# Side-chain replacements in a nanobody against a Rhabditida Apple domain-containing protein

Target sequence, possibly a single domain of the protein: MLAEAFFIGMFAHGALSISSRCFYLPNIALNGGTYDEFTANDIKRCCIACAKDHCCLGYSYSKSQKRCFMKSAVSDSTINYDVTSGLKANTHSGRQGAFLRNIVIEGGAAAAVRLRKSEECQQYCTVYGIYSWSPPNPEDENDDGHCACMTRIQSLEYSFGSQSAIFPPVSSLN

Starting nanobody (VHH): QVQLVESGGGLVQAEGSLRLSCLVSGDLPLAYVLGWYRQAPGKQREFVARILSTGYTSYADSVRGRFTISKDNSKKTLYLQMGSLQPEDTAVYYCRLEGAGDYWGQGTQVTVSS

Folding the sequences together gives this model.
């Protein structure tokens, strides 16, 4: 009864009421992994389609073509003023955002520190809303990876073992 | 400039407890890491525990379950509660602050007798 009641309550409230949030990347085109494309009047259609598709990591929307390009992977990114991209919303460690595996976000570090786990980097960067954590090089004597917090996004790039995210920042930590 | 001052070290019998304190003077950045490290004679300094500005904690495997790190934001003080102490915990314990610089205290001696 408790397991069934918990299961029923969870599906009735949590899963069905989870809203799709769009994490947009203006003037950035995502390269690689295109698996579908379709005509759309605005980028919100890309966001909704991505949220429904298990395979979707993100998308790029061309304003001049009025088309979504749906991405299952990202190899890198380029600046393109005709394009706004977006990343799939998800949850990691109890936090809602766009959490990315094997991708580094570059944007100029507002803060940086060496930390063992990406979860520590998420916590460290909670007031900035953007982070990348990269594992240490095997040749490093330091076992802690590199954690960078950012307030802007300039590019995304494939990086094996890196973990990055965009999430709503927390304004106070004291 | 930030200064870190440890206190609370001393001599304690095995299986005993001790509480270390580290007073932080100066301004803390918005994102920071406070931690405890230790160095036994003839050994390299090693990580013991850290606490992030958010309150998130991490421990070395050798102390997990026996030591508890905490902080008091209003007093700007970092703590290490050490329980079930063993002779191998004998070391100089250092407080460290990271986040907008890298600062160390001068250390406090902990000696655990059998």
């Amino acid at each position: 009864m408790l397991a069934e009641a918990f299961f029923i309550g969870m599906f009735a409230h949590g899963a069905l009421s989870i809203s799709s949030r769009c994490f947009y990347l203006p003037n950035i085109a995502l390269n690689g992994g295109t698996y579908d494309e379709f005509t759309a009047n605005d980028i919100k259609r890309c966001c909704i389609a991505c949220a429904k598709d298990h395979c979707c990591l993100g998308y790029s929307y061309s304003k001049s073509q009025k088309r979504c390009f749906m991405k299952s992977a990202v190899s890198d990114s380029t600046i393109n003023y005709d394009v706004t991209s977006g990343l799939k919303a998800n949850t990691h460690s109890g936090r809602q955002g766009a959490f990315l595996r094997n991708i580094v976000i570059e944007g100029g570090a507002a803060a940086a520190v060496r930390l063992r786990k990406s979860e520590e980097c998420q916590q460290y960067c909670t007031v900035y809303g953007i982070y990348s954590w990269s594992p240490p090089n095997p040749e490093d004597e330091n076992d802690d990876g590199h954690c960078a917090c950012m307030t802007r996004i300039q590019s995304l790039e494939y990086s094996f073992g890196s973990q990055s995210a965009i999430f709503p920042p927390v304004s106070s930590l004291n | 400039q930030v200064q870190l001052v440890e206190s609370g070290g001393g001599l304690v019998q095995a299986e005993g407890s001790l509480r270390l304190s580290c007073l932080v003077s100066g301004d803390l950045p918005l994102a920071y890491v406070l931690g405890w490290y230790r160095q036994a004679p003839g050994k390299q300094r090693e990580f013991v525990a850290r606490i992030l500005s958010t309150g998130y904690t991490s421990y070395a495997d050798s102390v997990r379950g026996r030591f508890t790190i905490s902080k008091d934001n209003s007093k700007k003080t970092l703590y290490l509660q050490m329980g079930s102490l063993q002779p191998e915990d004998t070391a100089v314990y250092y407080c460290r602050l990271e986040g907008a610089g890298d600062y160390w205290g001068q250390g406090t001696q902990v000696t655990v007798s059998s």

The site centres on the target's helical stretch from Glu119 to Tyr128, with a strand carrying Val113 and Leu115 and loop residues including Asp144 alongside. The binder's CDR1 meets target Tyr124 and Val127, CDR2 gathers around Glu120 and Gln123, and CDR3 reaches Val113. Numbering is sequential along each chain and follows no antibody scheme.

Every structure and binding outcome here is computed, not measured. Each round modifies the incumbent, the best design so far.

## Round 1: S53D

Once S53D is made, the binder is predicted to hold the target far more loosely. Ser53 in CDR2 only grazes target Leu173, and the aspartate variant cannot be placed reliably, so contacts do not explain the loss. Ser53 stays.

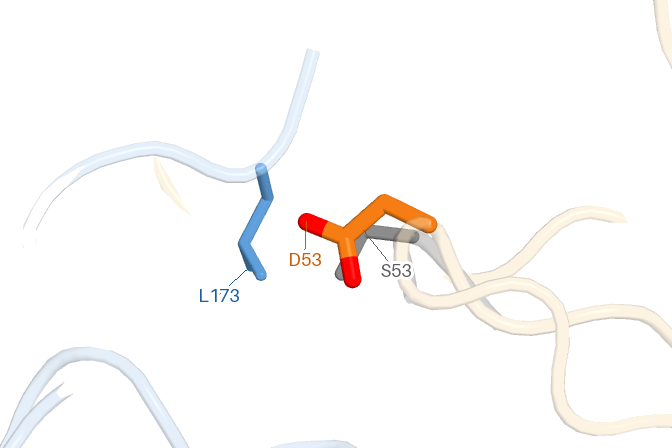
S53D laid onto the earlier design's pose near target Leu173, with the old side chain gray, the new one orange and target residues blue. Each close-up shows one of several predicted models, with close polar atoms joined by dashes; the discussion ignores those that don't recur across predictions.

## Round 2: S58T

The predicted consequence of S58T for complex formation is little or no difference. Serine and threonine at this CDR2 position both hydrogen-bond to target Glu120. Threonine also rests against that glutamate, to no evident benefit, and Ser58 stays.

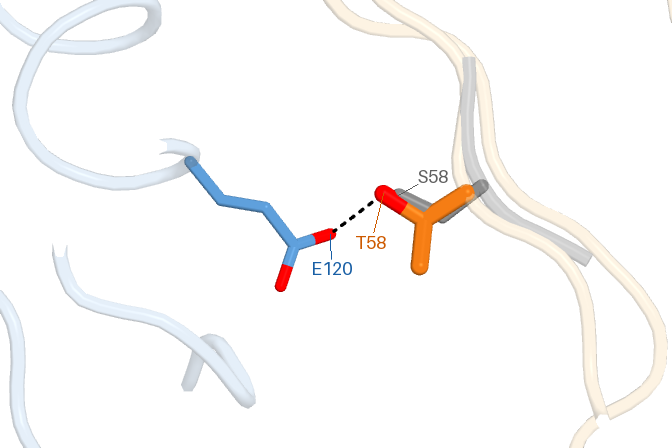
S58T beside target Glu120.

## Round 3: E98V

After E98V, the binder is expected to bind more loosely. Glu98 in CDR3 lies against target Val113. Valine might seem a natural partner for that nonpolar residue, but the variant has no dependable pose, perhaps because the position needs a longer or more polar side chain. The incumbent stands.

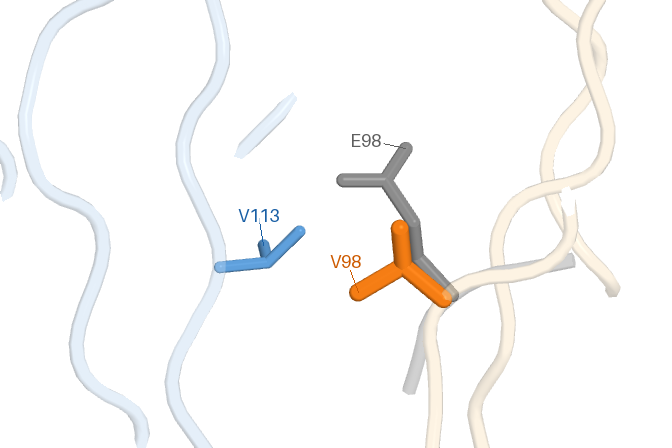
E98V beside target Val113.

## Round 4: Y32S

Judged against the incumbent, Y32S greatly diminishes predicted binding. Tyr32 in CDR1 only brushes target Tyr124, yet the serine variant's placement is uncertain. The ring may support the loop's shape, since its direct contact explains little. Tyr32 stays.

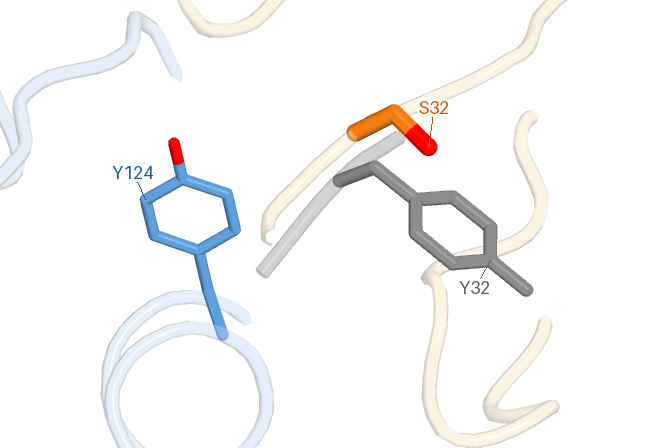
Y32S near target Tyr124.

## Round 5: A31V/L52I

Following A31V/L52I, the target is predicted to be bound better than by the incumbent. In CDR1, Ala31 touches target Tyr124, while the larger valine also reaches Tyr128, setting nonpolar surface against both aromatic residues. In CDR2, isoleucine keeps leucine's contacts with target Glu120, Gln123 and Tyr124. This round cannot divide the credit, and both replacements are carried forward.

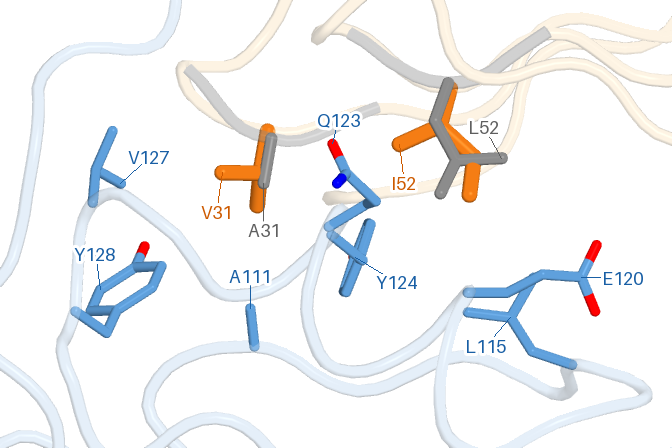
A31V/L52I with target residues including Glu120, Gln123, Tyr124 and Tyr128.

## Round 6: I52V

With I52V in place, the modelled binder holds the target far more loosely. Binder Ile52 sits against target Glu120, Gln123 and Tyr124, whereas valine, one carbon smaller, merely skims Glu120 and Gln123. It appears too short to fill the space against the helix, and Ile52 stays.

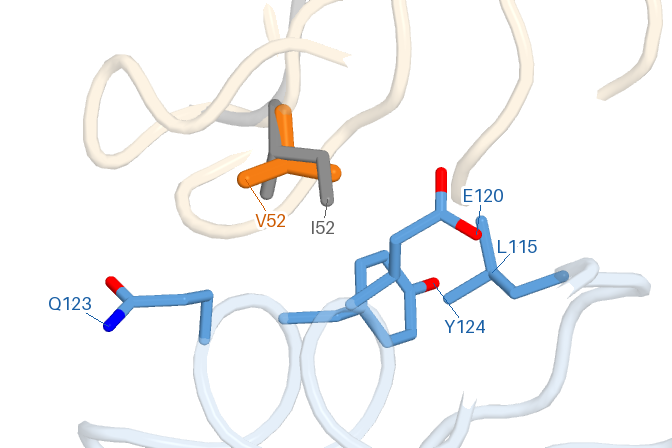
I52V with target Leu115, Glu120, Gln123 and Tyr124.

## Round 7: I52L

For I52L, the computed consequence is a loss of binding. Restoring leucine while keeping binder Val31 shows that Ile52 contributes in its own right. Both isomers contact target Glu120, Gln123 and Tyr124, so the preference presumably reflects how their branching fits the helix. Ile52 is retained.

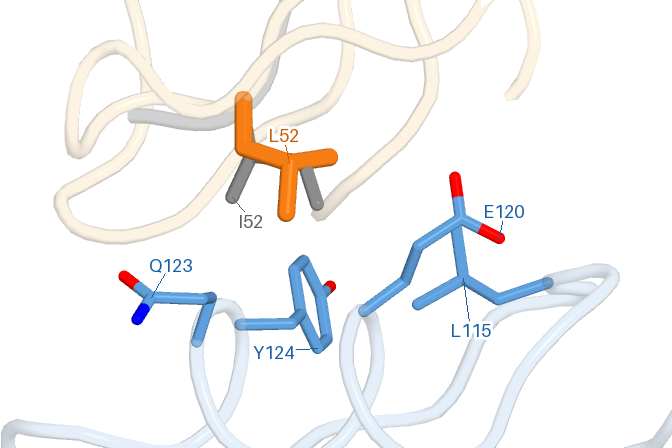
I52L with target Leu115, Glu120, Gln123 and Tyr124.

## Round 8: Y32D/S53G

After Y32D/S53G, binding is expected to be much looser. Binder position 32 only grazes target Tyr124 before and after, and position 53 makes no lasting contact as serine or glycine. Contacts do not explain the result. Losing the ring could unsettle CDR1, and glycine could loosen CDR2, but neither effect is isolated. Both edits are dropped.

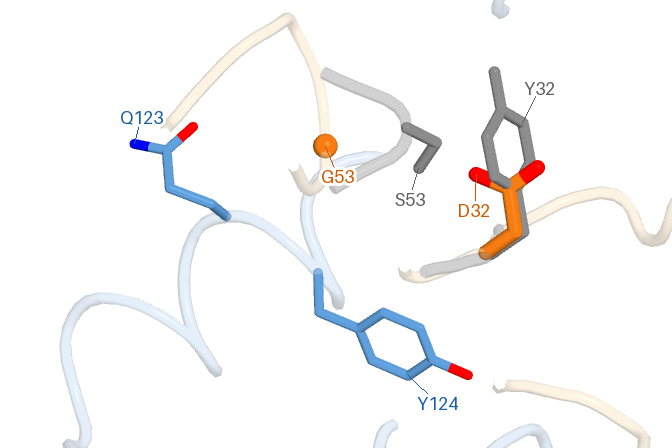
Y32D/S53G near target Gln123 and Tyr124.

## Round 9: Y56R

Compared with the incumbent, Y56R sharply reduces predicted binding. Tyr56 in CDR2 lies against target Glu120 and Gln123. Arginine could in principle pair with the glutamate, but no reliable complex emerges, suggesting that the flat ring serves better here than a positive charge. Tyr56 stays.

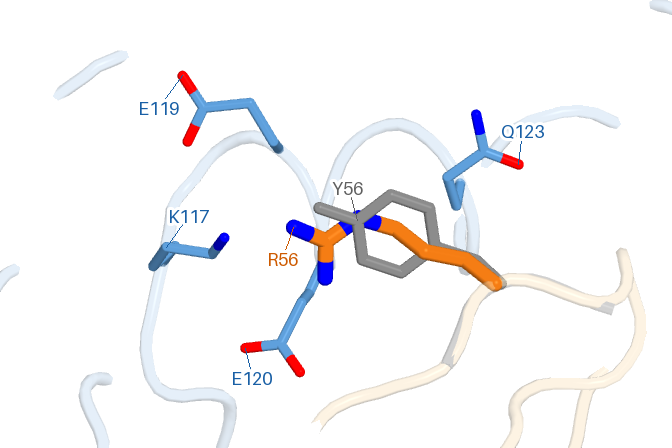
Y56R laid onto the earlier design's pose, with target Lys117, Glu119, Glu120 and Gln123.

## Round 10: V33R

Following V33R, the target is predicted to be bound far worse than by the incumbent. Val33 in CDR1 rests against target Tyr124, while the arginine variant cannot be positioned with confidence. A long, charged side chain probably fits poorly into this largely nonpolar spot. Val33 stays.

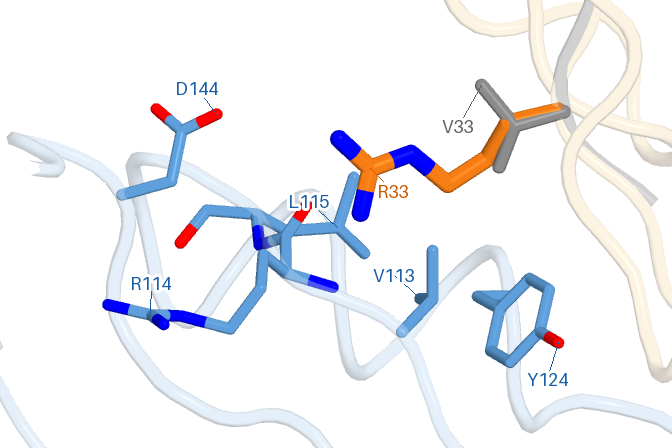
V33R laid onto the earlier design's pose, with target Val113, Arg114, Leu115, Tyr124 and Asp144.

## Round 11: E98Q

Once E98Q is made, the binder is predicted to hold the target far more tightly. Glutamine touches target Val113 just as glutamate does, so contacts alone do not explain the gain. The amide keeps the length and polarity that valine lacked, and plausibly avoids the cost of burying a charge against a nonpolar residue. Gln98 joins Val31 and Ile52 in the incumbent.

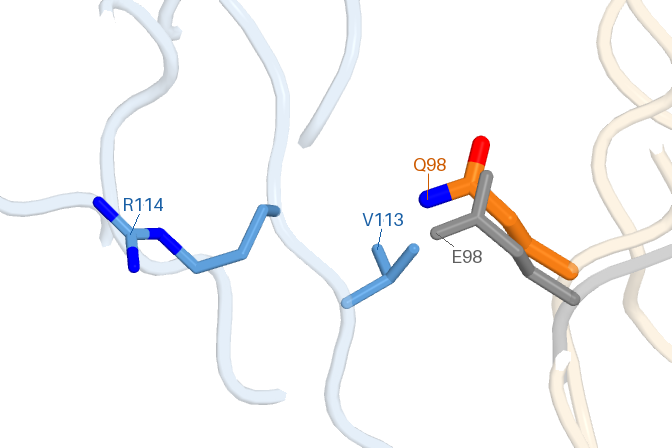
E98Q beside target Val113 and Arg114.

## Round 12: V31W

The modelled effect of V31W on complex formation is a large loss. Binder Val31 contacts target Tyr124 and Tyr128; tryptophan keeps Tyr124 but trades Tyr128 for Val127 and Leu173. Elsewhere, binder Tyr37 and Gln44 gain hydrogen bonds to target Asp144 and Asn142 respectively, and binder Arg96 gains a salt bridge to Asp144. The bulky ring may shift the whole binder, creating contacts that fail to compensate for a poorer fit. Val31 stays.

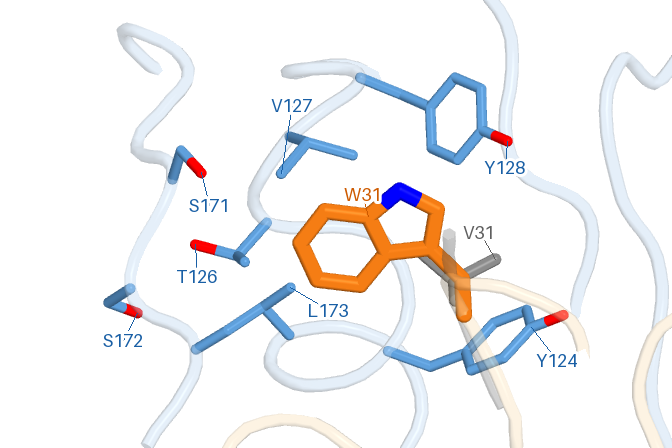
V31W with target residues including Tyr124, Val127, Tyr128 and Leu173.

## Round 13: V31I

After V31I, the binder is expected to bind about as before. Isoleucine meets target Tyr124 and Tyr128 as valine does, so one extra carbon seems tolerated without adding anything. The incumbent keeps Val31.

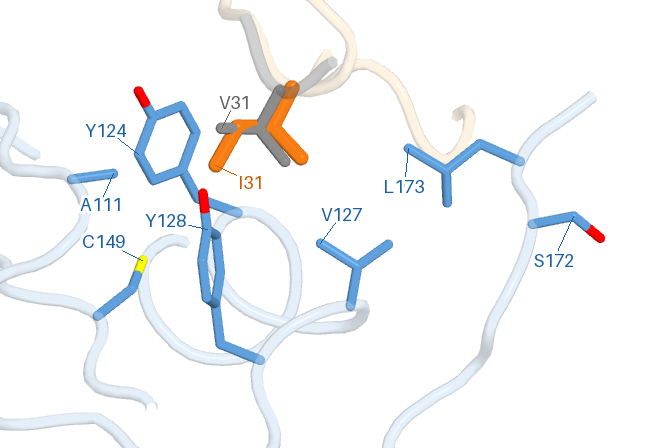
V31I with target residues including Tyr124, Val127 and Tyr128.

## Round 14: V33I/Y59Q

Judged against the incumbent, V33I/Y59Q diminishes predicted binding. Binder Val33 now touches target Leu115 and Tyr124, and isoleucine adds Val113. Position 59 in CDR2 has no persistent target contact in either form. Crowding at 33 or lost internal support at 59 could be responsible, and neither replacement is kept.

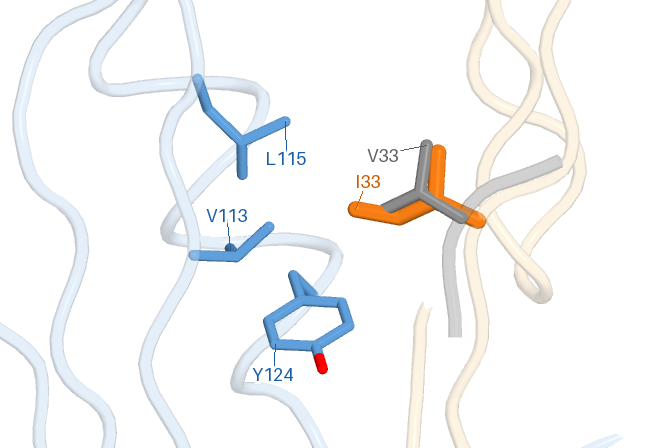
V33I with target Val113, Leu115 and Tyr124.

## Round 15: T54V

Following T54V, the target is predicted to be bound about as well as by the incumbent. Thr54 in CDR2 hydrogen-bonds to target Gln123 and touches Thr126. The similarly shaped valine gives up both interactions and leans against Gln123 instead, suggesting that the hydrogen bond is replaceable. Thr54 stays.

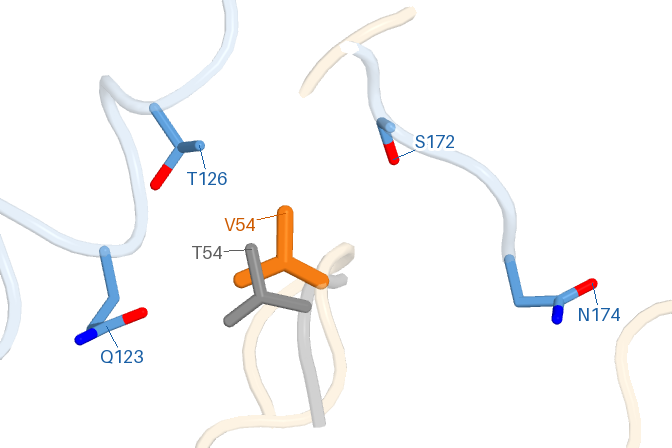
T54V with target Gln123, Thr126, Ser172 and Asn174.

## Round 16: S58R

With S58R in place, the modelled binder holds the target more tightly. Binder Ser58 hydrogen-bonds to target Glu120, whereas arginine forms a salt bridge with it and lies against both Glu120 and Arg116. Charge and reach, which threonine did not supply, probably account for the gain. Arg58 is carried forward.

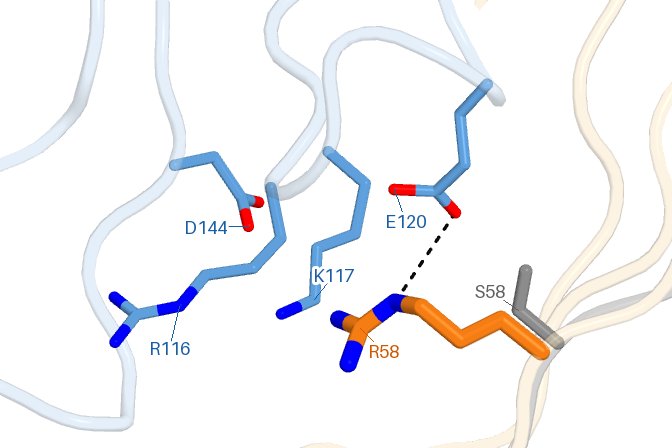
S58R with target Arg116, Lys117, Glu120 and Asp144.

## A31V/L52I/S58R/E98Q

The best design overall is: QVQLVESGGGLVQAEGSLRLSCLVSGDLPLVYVLGWYRQAPGKQREFVARIISTGYTRYADSVRGRFTISKDNSKKTLYLQMGSLQPEDTAVYYCRLQGAGDYWGQGTQVTVSS

Its predicted binding is far better than the starting nanobody's, and its interface is modelled with confidence. That model also shows a hydrogen bond from binder framework residue Asn73 to the backbone of target Asn174.

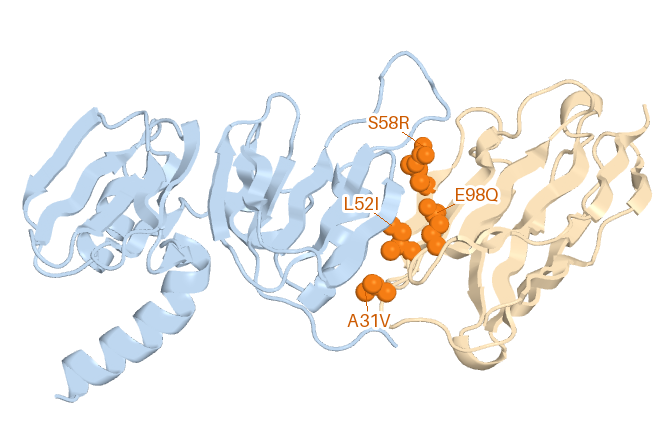
The whole final complex, with the target pale blue, the binder pale orange and the A31V/L52I/S58R/E98Q side chains as orange spheres.

## What this target wants from a binder

The predictions favor closely fitted, branched nonpolar side chains around target Tyr124: valine or isoleucine at binder position 31, valine at 33 and specifically isoleucine at 52. Around target Glu120, they favor tyrosine at 56 and arginine at 58. Binder Arg50 forms salt bridges with target Glu120 and Asp144, and binder Leu30 contacts target Val127, though neither position is varied. Opposite target Val113, glutamine at 98 is preferred to glutamate or valine, while position 54 accepts threonine or valine.

The predictions disfavor tryptophan at binder position 31, arginine at 33 or 56, valine at 52 and aspartate at 53. They also favor keeping binder Tyr32, a reminder that a residue with little target contact is not necessarily free to change.